Designing an antibody Fv against a bacterial DUF2116 family Zn-ribbon domain-containing protein

Target sequence: MKNKCKICKKTIIGRSDKIFCSTYCKNYYHKHLRYATKKAAVEINGFLKRNYAILLELVGKNKTQRKVYRNLLANKNFRFKYHTHLQTNSKGKTYHYIYDLAWMPFSDDEILIIRKRNP

Starting Fv: VH: EVQLVESGGGVVQPGGSLRLSCVASGFTFGNYRTNWVRQAPGKGLEWVAFVRSGGSSKYYAESVRGRFTISRDDSKNTVFLQMDSLRPEDTAIYYCAKGNRNYRARYISSILEHWGQGTLVTVSS VL: QSALTQPASVSGSPGQSITISCTGTTSDLGEDNFVSWYQQHPGKAPKAIIFDDDERPSGISNRFSGSKFGNTASLTISGLQAEDEADYYCAAYGENNRWLFGGGTKVTVL

Folding the sequences together gives this model.
Amino acid sequence: MKNKCKICKKTIIGRSDKIFCSTYCKNYYHKHLRYATKKAAVEINGFLKRNYAILLELVGKNKTQRKVYRNLLANKNFRFKYHTHLQTNSKGKTYHYIYDLAWMPFSDDEILIIRKRNP
Amino acid sequence: EVQLVESGGGVVQPGGSLRLSCVASGFTFGNYRTNWVRQAPGKGLEWVAFVRSGGSSKYYAESVRGRFTISRDDSKNTVFLQMDSLRPEDTAIYYCAKGNRNYRARYISSILEHWGQGTLVTVSS
Amino acid sequence: QSALTQPASVSGSPGQSITISCTGTTSDLGEDNFVSWYQQHPGKAPKAIIFDDDERPSGISNRFSGSKFGNTASLTISGLQAEDEADYYCAAYGENNRWLFGGGTKVTVL
Repeated sequence: MKNKCKICKKTIIGRSDKIFCSTYCKNYYHKHLRYATKKAAVEINGFLKRNYAILLELVGKNKTQRKVYRNLLANKNFRFKYHTHLQTNSKGKTYHYIYDLAWMPFSDDEILIIRKRNP
Repeated sequence: EVQLVESGGGVVQPGGSLRLSCVASGFTFGNYRTNWVRQAPGKGLEWVAFVRSGGSSKYYAESVRGRFTISRDDSKNTVFLQMDSLRPEDTAIYYCAKGNRNYRARYISSILEHWGQGTLVTVSS
Repeated sequence: QSALTQPASVSGSPGQSITISCTGTTSDLGEDNFVSWYQQHPGKAPKAIIFDDDERPSGISNRFSGSKFGNTASLTISGLQAEDEADYYCAAYGENNRWLFGGGTKVTVL
């Protein structure tokens, strides 16, 4: 089977690893891919940015760790289920990362907020 | 001005019981954790227990778990330490200390902020 | 529980700076533990001088500073004065709702 352009479906002449017949089709494909990706991500990226701003304000510029009550975050409409990644420590506690900040259930109704230099 | 005044210390035989009291003034007692910390003669500090505001949660050092009970009466600005099954190694000055603010604080500081002058407990035969 | 390790004594001359170390396990003195420091003069109750690793309570001289790196906390006293001669205790508070104290360091001003 001969290689066909991913966009216009014309037969590609040249190297076997070519996907597009022209710079026009290549640019069209990548423009559409960028738009679709932005559209799919916009809502959750908004939640992550808001969560980050809340944690950043609470930890401040000069501290690497702070404790707050869970209700403080709840009252700021913090969205607890949205994070970038998770890490569980050897004590079984899960750090919920949002970029270079993380939160963790510290005890009962207390939340630890930590700034990480290498998230 | 913040004041914490301990009382109830004394001499008791091994296996006996004592009840310590700490009366607080000069701050909104119900907003703060209250701790007991002890110091054996010539030795260092050892945390014993704390109770959260309202008495909702109580925490103990392993060395006293099951023998000591911390409690509070916010209407009297008083925290108590009931000490049962006392041992010679419980001989110490017992300090009451004002701890972290629990409710409506923006931040929760980890500090034993203000201390009383202590009450002496001696456990000897 | 593991005790936090402090040197038994540290000495310095008036006007000098001294540093007291406080070392524990990752469980006792890691990034999820908060460190505080207490000064105790003979016959007196302890007094908080540093909390939350590096914060000073109101009324505490800026000659006292705290830091924490890895599993080691440090108290630095700059401009050492005769009245700084006392016992100093580090303490750690963690997720298990327990306080651990170091064994104490006697500071002598020469």

The site lay largely on the target's strands, where Q65 to Y69 adjoined a hydrophobic patch including F106 and L112. Around them were basic K63, K91 and K116, acidic D108 to E110, and helical L58. Binder residues are marked HC (heavy chain) or LC (light chain) and numbered sequentially along each chain; unmarked residues are the target's. Every structure and binding outcome here was computed, with none measured by experiment. Each mutant was compared with the parent sequence, the best design up to that point.

LC D52Y gave a large predicted loss. In CDR-L2, LC D52 had hydrogen-bonded to K63 through its backbone, whereas the mutant could not be placed reliably on the target. Tyrosine has the same backbone groups, so its bulk or the missing charge may have disturbed the loop.

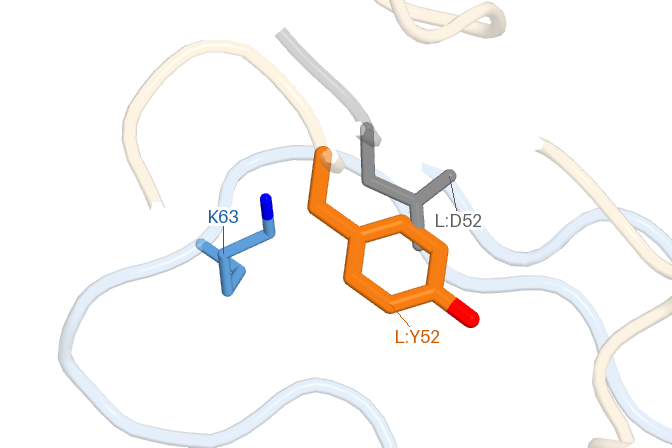
LC D52Y is overlaid on the parent pose near K63, with the old side chain gray, the new one orange and target residues blue. The close-ups each come from a single predicted structure, whose polar contacts are dashed; the discussion ignores those that don't recur across predictions.

With LC D53G, predicted affinity was higher. The CDR-L2 aspartate had hydrogen-bonded to Q65, and glycine made no consistent contact. However, LC E31 gained a backbone hydrogen bond to Q65 and LC F34 now rested against R66, suggesting that removing the side chain let CDR-L1 settle onto the strand. This mutant became the parent sequence.

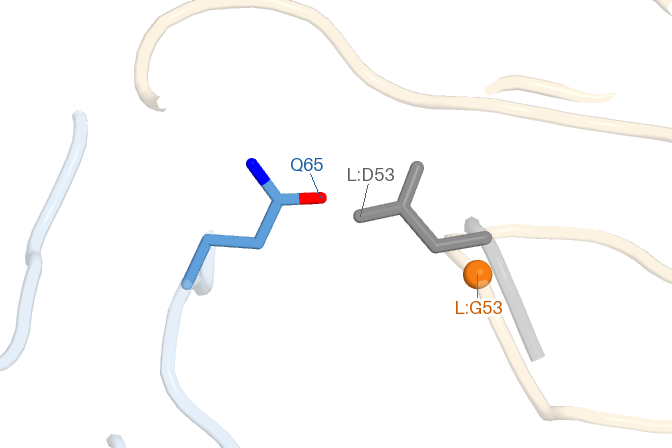
LC D53G is shown with Q65.

HC N102T/LC G94W caused a large predicted loss. HC N102 in CDR-H3 had made a backbone hydrogen bond to Y69, and LC G94 in CDR-L3 had only grazed F106. No dependable pose emerged. Either threonine's branching or tryptophan's bulk could have distorted a loop.

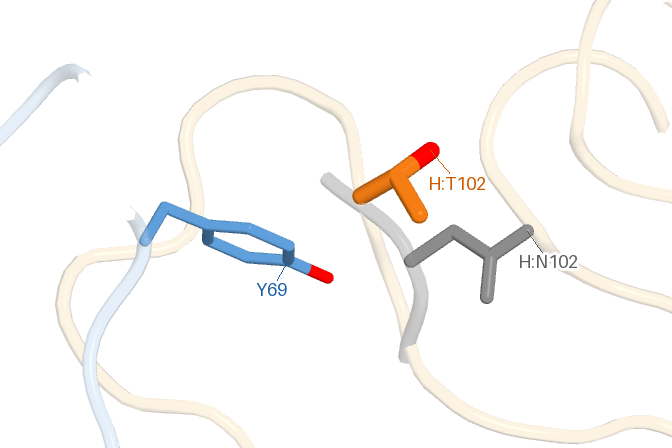
HC N102T is shown with Y69.

LC N97R left predicted affinity essentially unchanged. In CDR-L3, a hydrogen bond to S107 gave way to packing against it and a salt bridge with D108. Meanwhile HC Y59 lost its hydrogen bond to D108, and HC R52 its salt bridge with E110. The new charge pair apparently just offset those losses, and the parent sequence stayed.

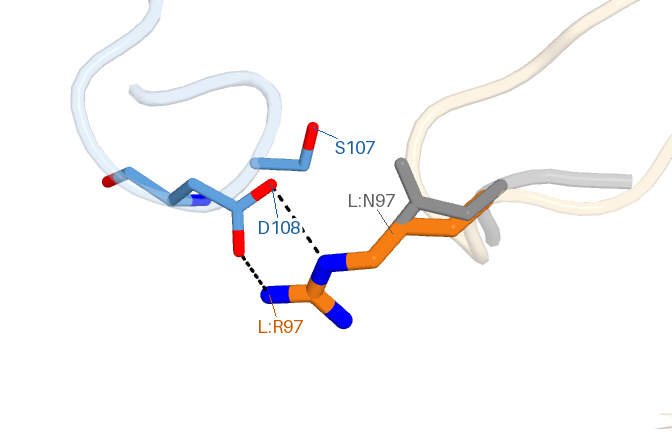
LC N97R is shown with S107 and D108.

For LC G94H, predicted affinity was lower. Histidine, like glycine, hardly reached F106. Elsewhere, LC E31 lost its packing against I114, LC N33 its backbone hydrogen bond to Q65, and HC R52 its salt bridge with E110. The added side chain seems to have shifted other loops without contributing anything itself.

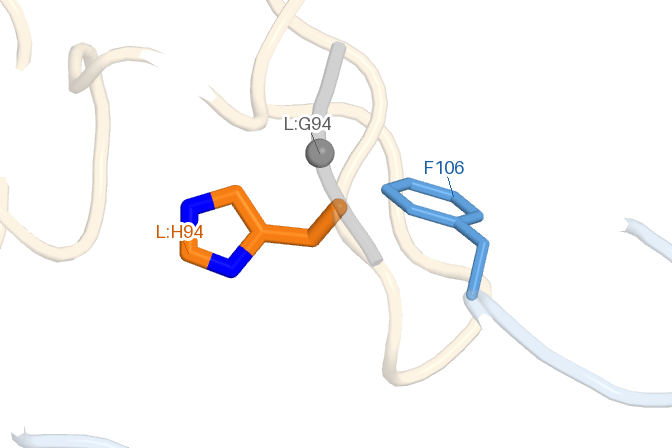
LC G94H is shown with F106.

HC S110N/LC S27R produced a large predicted loss. HC S110 in CDR-H3 had hydrogen-bonded to K67, as had the backbone of LC S27 in CDR-L1 to K91. The modelled placement was now uncertain. Asparagine might have crowded K67, or arginine repelled K91, but the pair could not be separated.

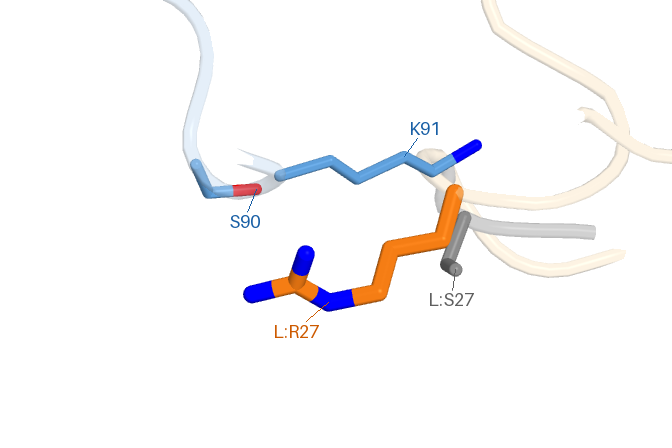
LC S27R is overlaid on the parent pose near S90 and K91.

Under LC N33D/LC D52S, predicted affinity was much lower. The original residues had made backbone hydrogen bonds to Q65 and K63, respectively, and the mutant had no trustworthy pose. Their side chains may have supported the loop shapes behind those bonds, although the contacts did not establish this.

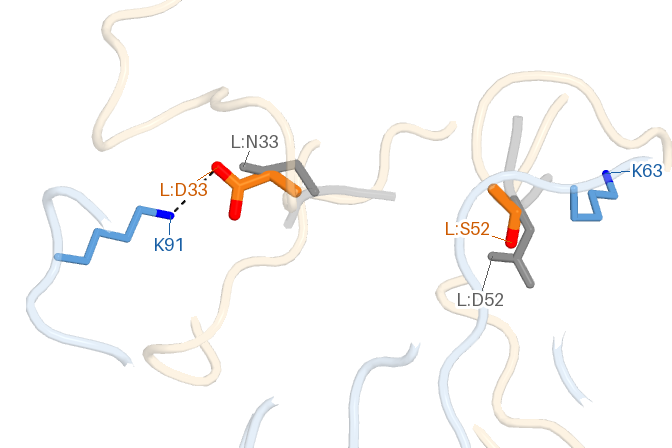
LC N33D/LC D52S is shown with K63 and K91.

LC F34H/LC E55F led to a large predicted loss. LC F34 in CDR-L1 had nestled against Q65, R66, K67, F106 and L112, while LC E55 in CDR-L2 had formed salt bridges with K63 and R66. No convincing complex was modelled. A more polar ring probably suited the hydrophobic patch poorly, and phenylalanine cannot pair with a positive charge as glutamate does; either could have been responsible.

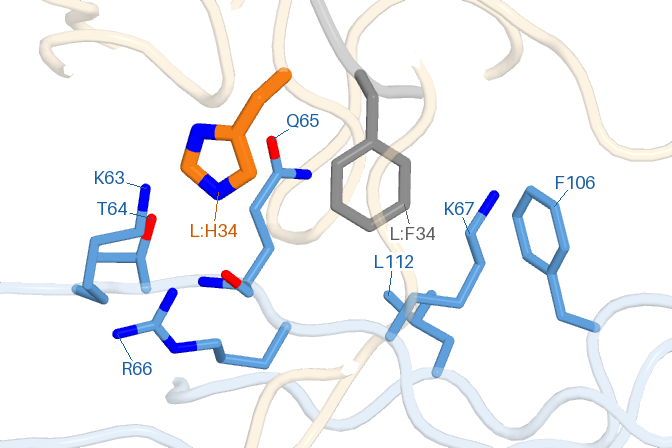
LC F34H is overlaid on the parent pose among K63, T64, Q65, R66, K67, F106 and L112.

Predicted affinity for HC Y107I/LC E31Y was far lower. HC Y107 in CDR-H3 had hydrogen-bonded to the L58 backbone and lain against L58, R66 and V68. LC E31 had bonded to Q65, touched I114 and formed a salt bridge with K116. The mutant's pose was unresolved, plausibly because isoleucine lacked the ring and hydroxyl, or because tyrosine lacked the charge.

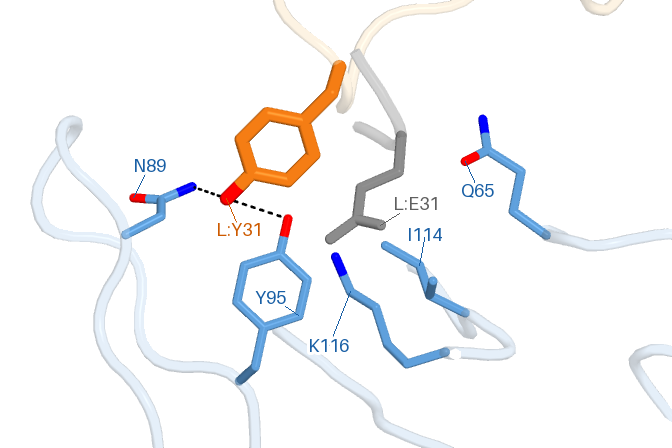
LC E31Y is shown with Q65, N89, Y95, I114 and K116.

HC S57T/HC S110R resulted in a large predicted loss. HC S57 in CDR-H2 had only brushed D108, while HC S110 had hydrogen-bonded to K67. No reliable pose was found. Both mutants that enlarged HC S110 fared badly, consistent with limited room beside K67, but each carried another substitution.

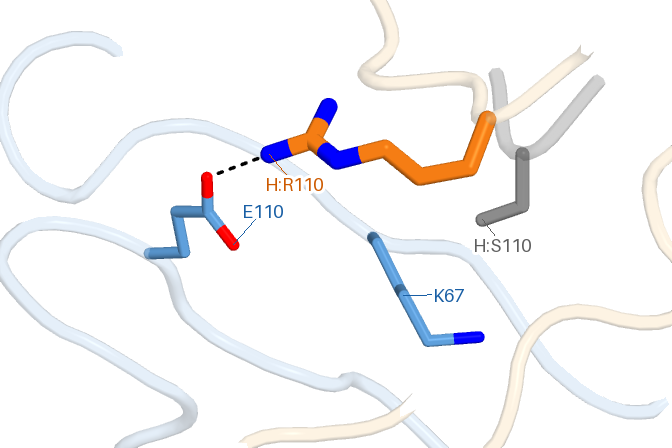
HC S110R is shown with K67 and E110.

HC I108V/LC E95D brought a predicted gain. In CDR-H3, valine preserved isoleucine's backbone-to-backbone hydrogen bond with K67 and its packing against K67, V68, Y69 and E110. In CDR-L3, the shorter acid kept the K91 salt bridge and F106 contact, stopped packing against K91, and engaged K93 through packing and a salt bridge. Better charge pairing may have helped, though neither substitution was tested alone. Both entered the parent sequence.

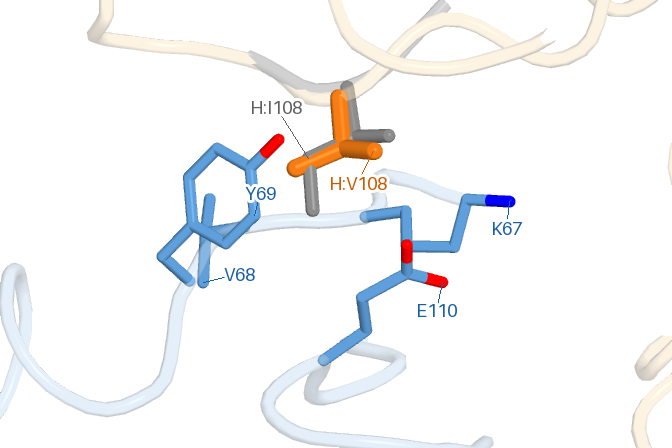
HC I108V is shown with K67, V68, Y69 and E110.

With LC G94Q came a large predicted loss. Glutamine, like glycine, scarcely met F106. HC R33 gained a salt bridge with D109 and HC Y103 a contact with Y69, but LC E31 left I114, and the backbone bonds from LC N33 to Q65 and LC D52 to K63 disappeared. The resemblance to the histidine mutant suggested that glycine's small size or flexibility helped seat the light chain.

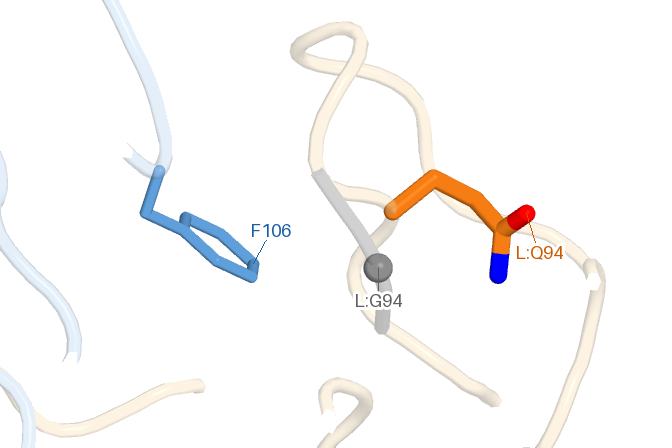
LC G94Q is shown with F106.

For HC R33H/HC N100Y, predicted affinity was higher. Histidine in CDR-H1 gave up arginine's salt bridge with E110 and only skimmed that residue. In CDR-H3, a faint contact with K67 became a faint one with Y69. The benefit therefore seemed indirect: HC R101 gained a salt bridge with D109, HC Y103 settled against Y69, and LC D95 reached M104. The pair was carried forward, with individual contributions unknown.

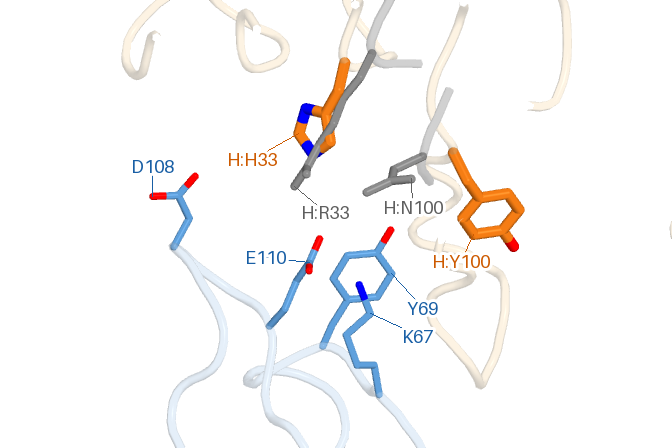
HC R33H/HC N100Y is shown with K67, Y69, D108 and E110.

LC E31N/LC Y93G gave a predicted loss. Asparagine kept the backbone bond to Q65 but lost glutamate's packing against I114 and K116 and its salt bridge with K116. Glycine in CDR-L3 largely gave up tyrosine's contact with F106. The LC D52 bond to K63, LC E55 bridge to R66 and LC D95 contact with M104 also vanished. Losing the charge, the ring or both probably loosened the light chain's fit.

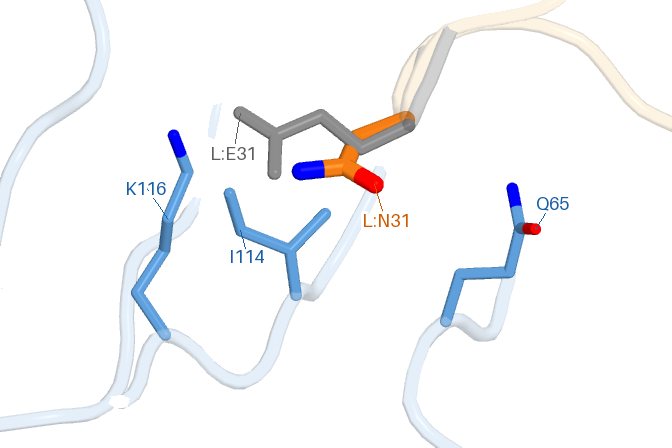
LC E31N is shown with Q65, I114 and K116.

HC R101Y/LC D95E made little difference to predicted affinity. In CDR-H3, tyrosine exchanged arginine's salt bridge with D109 for packing against Y69. Glutamate retained the K91 salt bridge and F106 contact while touching K93 instead of M104. These trades appeared to balance, and neither substitution was kept.

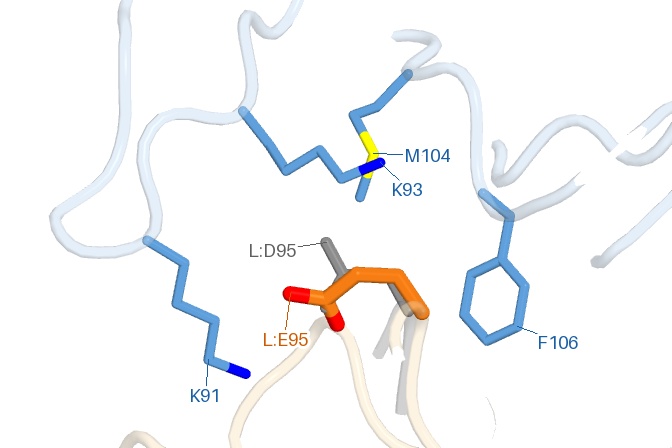
LC D95E is shown with K91, K93, M104 and F106.

Predicted affinity was about level for HC V108I/LC D32G. Isoleucine reproduced valine's contacts. In CDR-L1, glycine lost aspartate's salt bridge with K91 and made a backbone bond to Q65, while LC E31 lost its own bond to Q65 and LC F34 left F106. New hydrogen bonds from HC H33 to E110, HC S57 to D108 and LC D95 to N89 may have compensated. The parent sequence was retained.

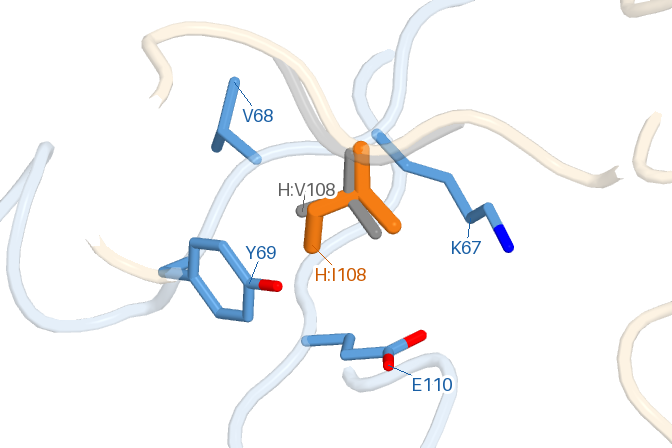
HC V108I is shown with K67, V68, Y69 and E110.

The best design combined HC R33H/HC N100Y/HC I108V with LC D53G/LC E95D. Its predicted affinity was much higher than that of the starting Fv, with moderate confidence in the modelled interface.

Final Fv: VH: EVQLVESGGGVVQPGGSLRLSCVASGFTFGNYHTNWVRQAPGKGLEWVAFVRSGGSSKYYAESVRGRFTISRDDSKNTVFLQMDSLRPEDTAIYYCAKGYRNYRARYVSSILEHWGQGTLVTVSS VL: QSALTQPASVSGSPGQSITISCTGTTSDLGEDNFVSWYQQHPGKAPKAIIFDGDERPSGISNRFSGSKFGNTASLTISGLQAEDEADYYCAAYGDNNRWLFGGGTKVTVL

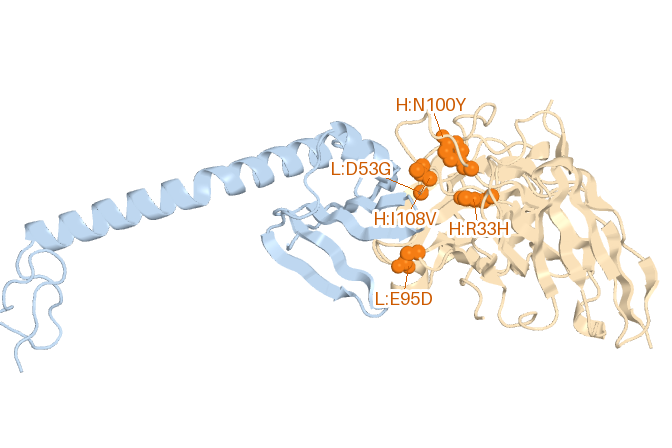
The final complex is shown with the target pale blue, the binder pale orange and side chains that differ from the start as orange spheres.

The predictions favored a binder that gripped the Q65 to Y69 strand with backbone hydrogen bonds and packed closely around it. That meant valine or isoleucine at HC 108, a small hydrogen-bonding residue at HC S110, and aromatic rings at HC Y107 by L58 and at LC F34 and LC Y93 by F106. Acids suited the basic rim: LC E31 for K116, LC D54 and LC E55 for K63, and aspartate or glutamate at LC 95 for K91. HC R52 complemented acidic D108 and D109. Many of these preferences rested on modelled contacts or paired substitutions.

Single substitutions gave the clearest guidance, favoring glycine at LC 53 and LC 94 and disfavoring tyrosine at LC 52. The predictions also argued against mutants that stripped the central rings or enlarged the serines beside K67 and K91, and they did not reward an added salt bridge that came at the cost of other contacts.